# A helical minibinder against a gammaproteobacterial acyltransferase

The site on this acyltransferase from Gammaproteobacteria is a largely hydrophobic helical stretch interrupted by arginines and flanked by polar loops. A binder must cover greasy side chains while accommodating the charges among them. No experimental measurements are used here: all structures and binding effects are computational predictions.

Target sequence: MTAIFPDVPFLMRLRGALYTLFVPKNKCGKNFQVSSNVVIKGVEYLFVGNDVYIGPNCVILLRNSLVLQDEVMIAPNCVIADGNHGLSGGSYRYAKGNNGPIFIGKGSWIAANCVILHTTKIGESTVIGAGSVISGDFKSNSIYVSHKPKKL

Starting binder, 78 residues: SASEDTIDDLIDALLEEGPSDELFIELARAVKRIAEEYPDDADLQADVREVLEFLAAAARERGMSEETVEILEDAIYN

Here is the predicted structure of the unmutated complex.
């Protein structure tokens, strides 16, 4: 089968291992696989189960908590951010905002080009369809899709 | 291959024993040997370079010797 991602599992596993050097041992499971060009900031807030995969070009920005349970799959070009900016004196640049935990349940699949915002809980065995921008609660055993394109 | 099995063994050592200068150098050399087996695979060459850059950056963050970091950085392009 032709993979969507590079066929170099040992490189993905090595990247995963390098990231786990910065988290407590009991916060990271086995076989963490991270594709190329992934950015993880705030890695101390990361909890990873077994056999988690992060696709290429993902950006993960953490200030609170991200839990990726076993066999969670994050497809390419996703953004996960558990915080934002507030407004102070008409400017967002330096103003403190909100943050809140992000949880993605076992076996769930975040499809390509998704944005997962703070205070999001995704149940087990659930798909978030490509191009979704989400926050809040999403039930287990479900498939959520983005809006279909409009014919002009 | 025997080179890929070696990398898996080194990753296991990294996860069980933690980082060390010798282990990082062995990882870089093993990854480099894999890239040398497939010199015409541009995607593999790019992936290997990125991983070696990450390895060197991690070595700096962990406070490994300057000699180790220089060896790792040399592996990126040579």
């Amino acid at each position: 089968m032709t993979a969507i991602f590079p066929d170099v599992p040992f490189l993905m596993r090595l990247r995963g291992a390098l990231y786990t050097l910065f988290v407590p041992k009991n916060k990271c499971g086995k076989n963490f696989q991270v594709s190329s060009n992934v950015v993880i900031k705030g890695v101390e807030y990361l909890f990873v189960g077994n056999d988690v995969y992060i696709g290429p070009n993902c950006v993960i920005l953490l200030r609170n908590s991200l839990v990726l349970q076993d066999e969670v799959m994050i497809a390419p070009n996703c953004v996960i951010a558990d915080g934002n900016h507030g407004l102070s004196g008409g400017s967002y640049r330096y103003a403190k905002g909100n943050n809140g935990p992000i949880f993605i349940g076992k076996g769930s699949w975040i499809a390509a080009n998704c944005v997962i915002l703070h205070t999001t809980k995704i149940g087990e065995s659930t798909v978030i369809g490509a191009g979704s921008v989400i926050s809040g609660d999403f039930k287990s055993n479900s498939i959520y899709v983005s809006h279909k394109p409009k014919k002009l | 291959s025997a080179s890929e099995d070696t990398i898996d063994d080194l990753i296991d050592a990294l996860l069980e024993e933690g980082p060390s200068d010798e282990l990082f150098i062995e990882l870089a050399r093993a990854v480099k040997r894999i890239a040398e087996e497939y010199p015409d695979d541009a995607d593999l060459q790019a992936d290997v370079r990125e991983v070696l850059e990450f390895l060197a950056a991690a070595a700096r963050e962990r406070g490994m010797s300057e000699e180790t970091v220089e060896i790792l950085e040399d592996a990126i392009y040579n």

Binder helices 1 and 2 meet target F10, R13, L14, A17 and L21, while helix 3 runs past target L11, R15, L18, Y19 and F22. Each variant is built on, and compared with, the working design, meaning the best so far.

## 1. E4L + L14A + D47Q + F54H

Think of E4L + L14A + D47Q + F54H as a downgrade to predicted binding. Binder L4 keeps the contact with target F10, and Q47 settles against target L11. However, binder A14 only grazes target L21, and H54 lacks the phenylalanine's close fit to target R15, L18 and Y19. Lost hydrophobic coverage is a plausible cause. The starting design stays.

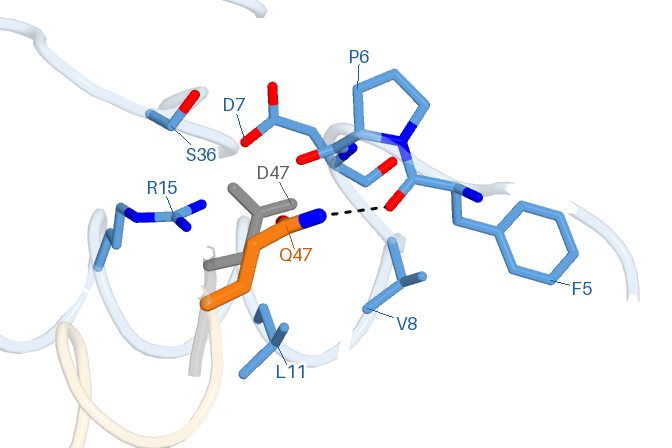
D47Q near target L11, R15 and S36, with the old side chain gray, the new one orange and target residues blue. The close-ups each come from a single predicted structure, whose polar contacts are dashed; a bond that most other predictions lack is treated as absent in the text.

## 2. I11R + L14Q + E16S

With I11R + L14Q + E16S, the binder's modelled hold loosens. Binder R11 trades isoleucine's packing against target R13 and L14 for a hydrogen bond to the target G29 backbone. Binder Q14 still meets target L21 and bonds to the target T20 backbone, while S16 has no lasting partner. The pose shifts, and binder D12 loses its salt bridge to target R13. The new hydrogen bonds apparently do not compensate.

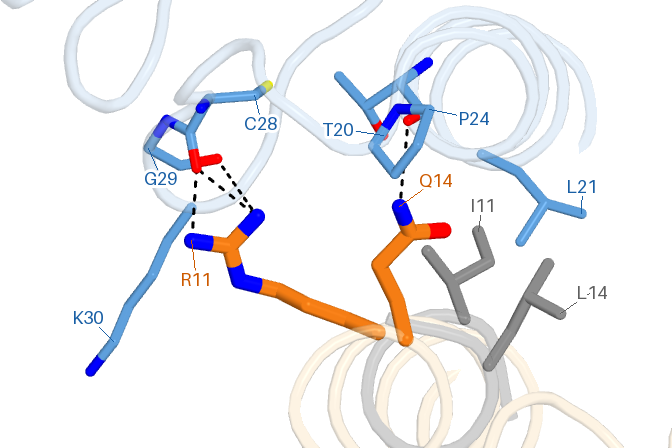
I11R and L14Q near target T20, L21 and G29, with the old binder laid onto the new pose.

## 3. D8P + P19E + L27Q

The predicted interaction between the target and the D8P + P19E + L27Q variant suffers badly, and no reliable binding mode emerges. The replaced residues supply a salt bridge to target R13 (D8) and nonpolar contacts with target L21 (P19) and L14 (L27). Proline may also disrupt binder helix 1, but the effects cannot be separated.

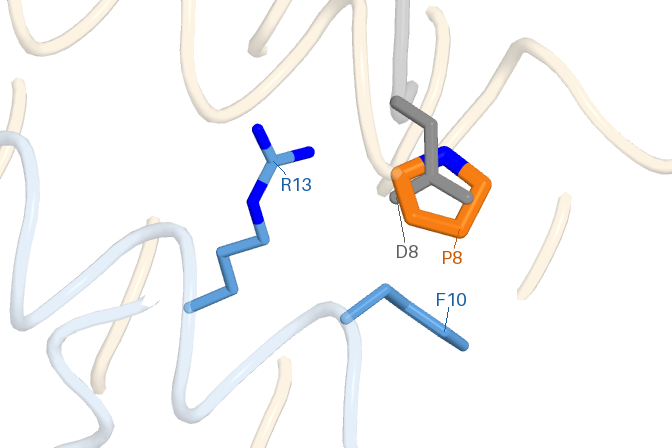
D8P near target F10 and R13, with the variant laid onto the earlier design's pose.

## 4. I11A + D12Y + V51D

If I11A + D12Y + V51D is applied, binding is expected to go down. Binder A11 reaches target L14 but no longer R13, and Y12 gives up the R13 salt bridge. Binder D51 pairs with target R15, but abandons valine's contacts with target L11 and L14, and binder E50 loses its own R15 bridge. The charge pair seems merely relocated, at a cost in packing.

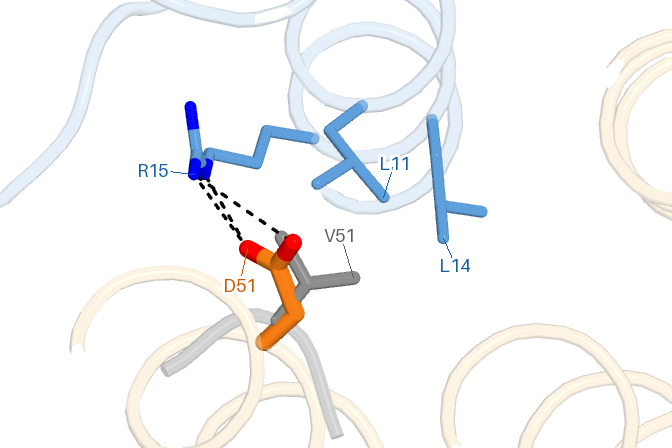
V51D beside target L11, L14 and R15.

## 5. I11L + F24D + E50G

Think of I11L + F24D + E50G as a major downgrade to computed binding, with no dependable placement on the target. I11L reshapes the side chain facing target R13 and L14. F24D puts a charge where a ring meets target L21, and E50G removes the glutamate that reaches target R15, S36 and N37. The conservative leucine cannot be judged in this company.

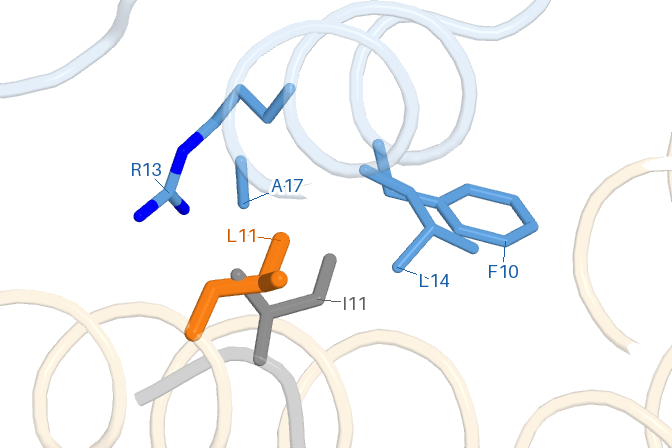
I11L among target F10, R13, L14 and A17.

## 6. D12Q + D47I + E61A

With D12Q + D47I + E61A, the predicted hold loosens sharply, leaving the complex uncertain. In the working design, binder D12 pairs with target R13, D47 sits loosely near target L11 and R15, and E61 leans on target F22. Removing these acids may weaken attraction to the arginine-bearing site.

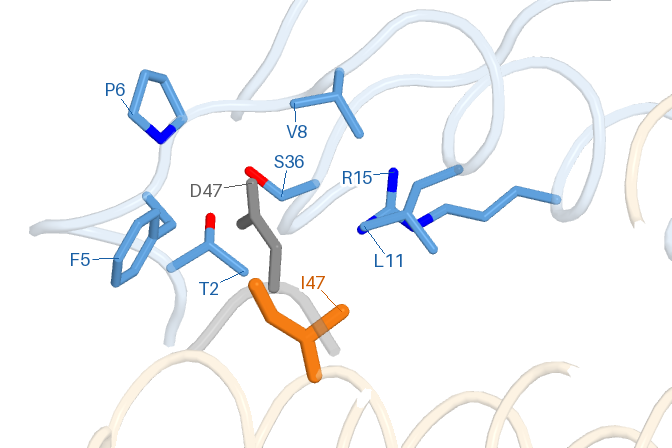
D47I near target V8, L11, R15 and S36.

## 7. E50L

The modelled interaction between the target and the E50L variant suffers. Glutamate forms a salt bridge with target R15, rests against target S36 and hydrogen-bonds to the target N37 backbone. Leucine keeps none of this, and binder V51 also loses target R15. This single mutation suggests that the loop-facing position needs a polar tip. The starting design remains the working design.

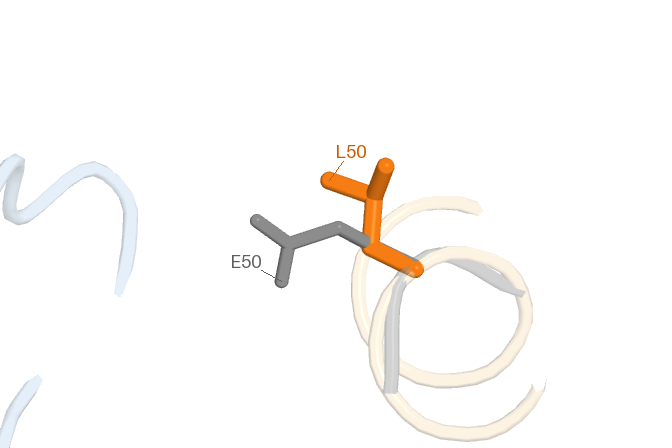
E50L with the old binder laid onto the new pose, and no target residue near enough to draw.

## 8. F54L

If F54L is applied, predicted binding goes up. Leucine keeps the contacts with target R15 and Y19, though not L18, and binder R62 gains target F22. A smaller hydrophobic side chain may let helix 3 seat more comfortably. F54L enters the working design.

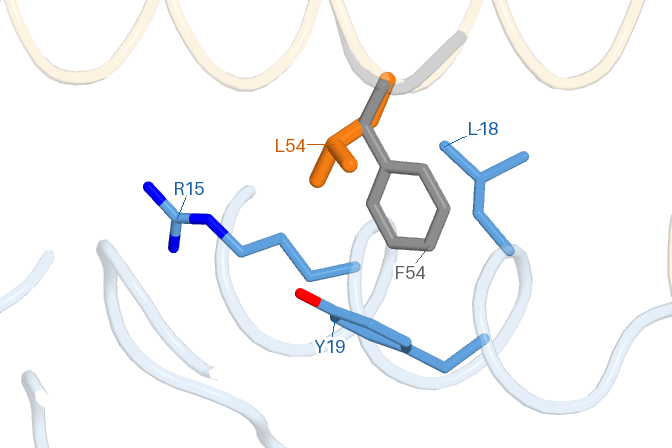
F54L beside target R15, L18 and Y19.

## 9. I11T + A30Q + I34V + E61H

Think of I11T + A30Q + I34V + E61H as an upgrade to predicted binding. Binder T11 keeps target R13 but releases target L14, V34 retains target F10, and position 30 stays off the interface. Binder H61 lies against target F22, which glutamate only brushes in the working design. Elsewhere, binder F24 gains target L18 and L21 and binder L14 gains target A17, while backbone hydrogen bonds to target K25 disappear. Better nonpolar packing may explain the gain, though no single mutation earns the credit. All four carry forward.

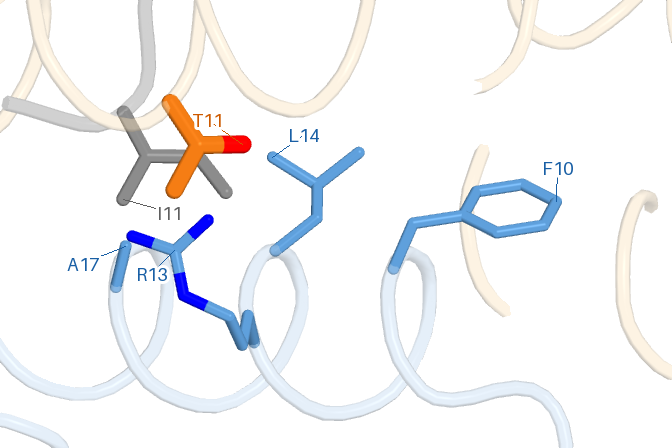
I11T among target F10, R13, L14 and A17.

## 10. A2L

With A2L, the computed hold is essentially unchanged. Neither alanine nor leucine engages the target from this spot at the start of helix 1. The working design keeps alanine.

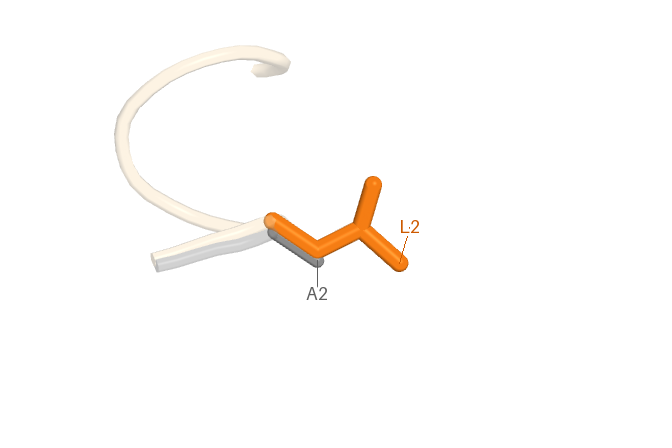
A2L, with no target residue within drawing range.

## 11. L54I

The predicted interaction between the target and the L54I variant suffers. Binder L54 now spans target R15, L18, Y19 and F22. Isoleucine misses F22, and binder F24 loses target L18. Since the two side chains are isomers, shape is the likely issue: isoleucine branches closer to the backbone. Leucine stays.

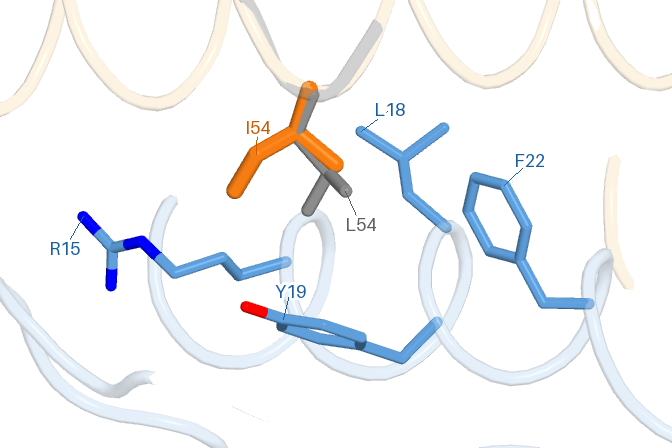
L54I beside target R15, L18, Y19 and F22.

## 12. E50D + L55K + A58Q

If E50D + L55K + A58Q is applied, binding is expected to drop steeply. The shorter binder D50 exchanges the hydrogen bond to target N37 for a salt bridge with target R15. Binder K55 still meets target L18 but brings a charge there, and Q58 only skims target F22, where alanine sits snugly. Binder L54 also loses target F22. New backbone hydrogen bonds to target R13 and K25 seem unable to offset the disturbed hydrophobic patch.

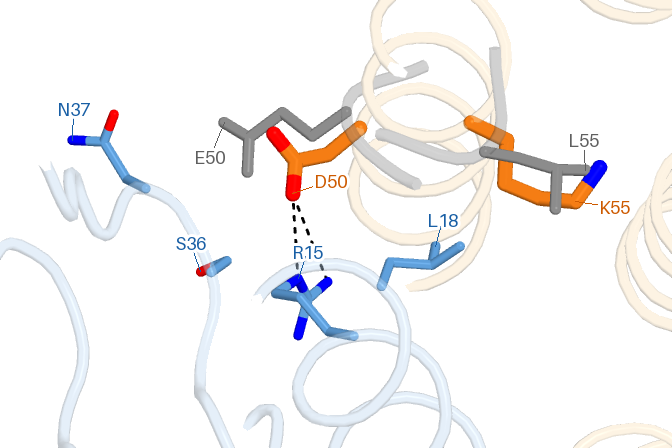
E50D and L55K near target R15, L18, S36 and N37.

## 13. V31L + V51W + H61V

Think of V31L + V51W + H61V as a severe downgrade to modelled binding, with no trustworthy complex. Binder V51 nestles among target L11, L14 and R15, and V31 lies just beside those leucines, so enlarging both may overcrowd the area. H61V also removes the ring that meets target F22.

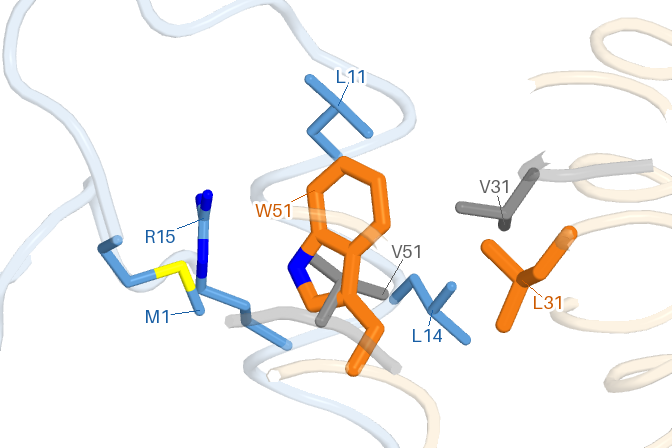
V51W and V31L around target L11, L14 and R15.

## 14. D8I + D12N + L44S + V51A

With D8I + D12N + L44S + V51A, the predicted hold loosens greatly. Binder I8 still touches target F10, but neither it nor N12 can form a salt bridge with target R13, and binder T11 loses that arginine too. Binder A51 scarcely reaches target L11 and L18, giving up valine's close packing. New contacts from binder S44 and Y38 to target I4 appear to be poor compensation.

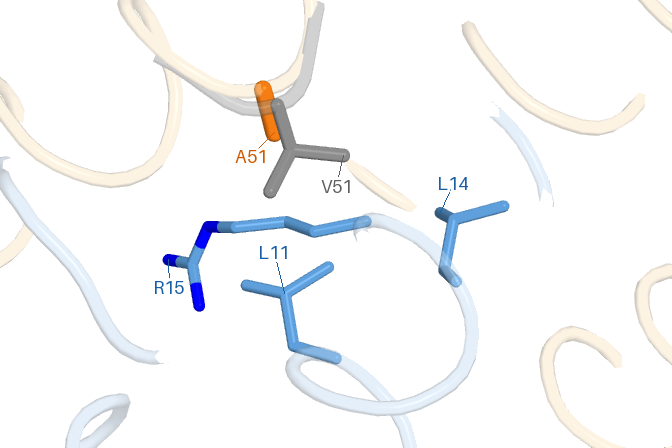
V51A beside target L11, L14 and R15.

## 15. F24R + D47N + E50R + L55M

The computed interaction between the target and the F24R + D47N + E50R + L55M variant suffers heavily, and its placement is unreliable. F24R puts a charge where the ring covers target L18 and L21, and L55M alters another L18 contact. D47N removes the working design's salt bridge to target R15, while E50R replaces the partner of target N37 and brings positive charge near R15. Repulsion plausibly contributes. The design from variant 9 stays.

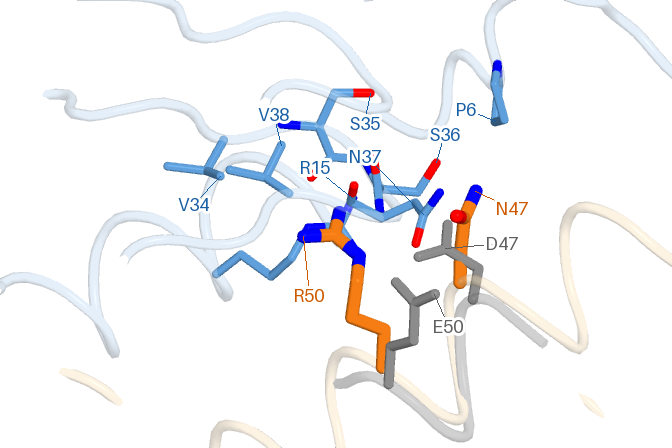
D47N and E50R near target R15, S36 and N37, with the variant laid onto the earlier design's pose.

## 16. A2L + L15H + E50Q

If A2L + L15H + E50Q is applied, predicted binding goes up. Binder L2 remains away from the target, and H15 preserves leucine's contact with target A17. Binder Q50 keeps the hydrogen bond to the target N37 backbone and now also rests against that residue. Binder I7 gains target L14, while D47 lets go of target L11. A2L alone is neutral, so the benefit probably comes from H15, Q50 or both. All three are kept.

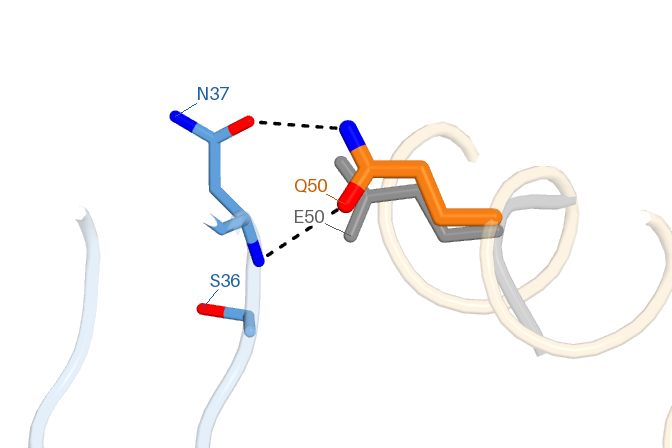
E50Q beside target S36 and N37.

## The final design

Variant 16 is the best overall, with a confidently modelled interface and far better predicted binding than the start. It carries A2L + I11T + L15H + A30Q + I34V + E50Q + F54L + E61H.

Final binder: SLSEDTIDDLTDALHEEGPSDELFIELARQVKRVAEEYPDDADLQADVRQVLELLAAAARHRGMSEETVEILEDAIYN

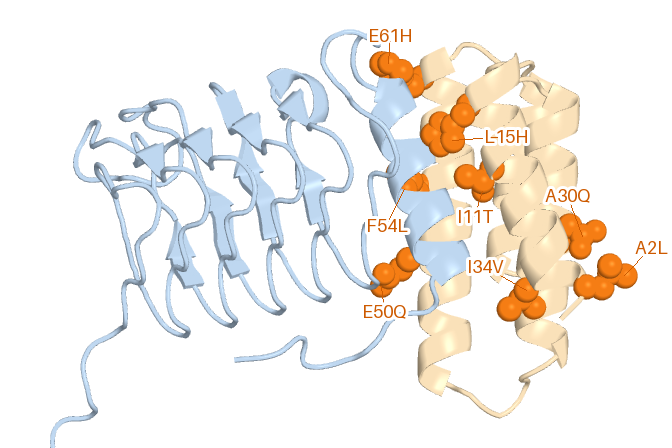
The whole final complex, with the target pale blue, the binder pale orange and side chains that differ from the start as orange spheres.

## What this target wants

The predictions favor well-fitted nonpolar coverage of the target helix. Binder I7 and V34 cover target F10, binder L27 and V51 meet target L14, and binder L14, P19 and F24 surround target L21. Binder L55 covers target L18, while A58 and H61 meet target F22. Position 54 gives the clearest lesson, with leucine preferred to both phenylalanine and isoleucine in single mutations.

Around this surface, the predictions favor acids facing the arginines: binder D8 and D12 for target R13, and binder D47 for target R15. Position 50 appears to need a long polar side chain, glutamine or glutamate, that reaches the target N37 backbone.

The predictions argue against leucine at binder position 50. More tentatively, since these changes come in combinations, they disfavor removing those acids, placing charges at 24 or 55, putting proline within helix 1, and making valine 51 smaller, bulkier or charged. New polar contacts do not appear to repay lost packing.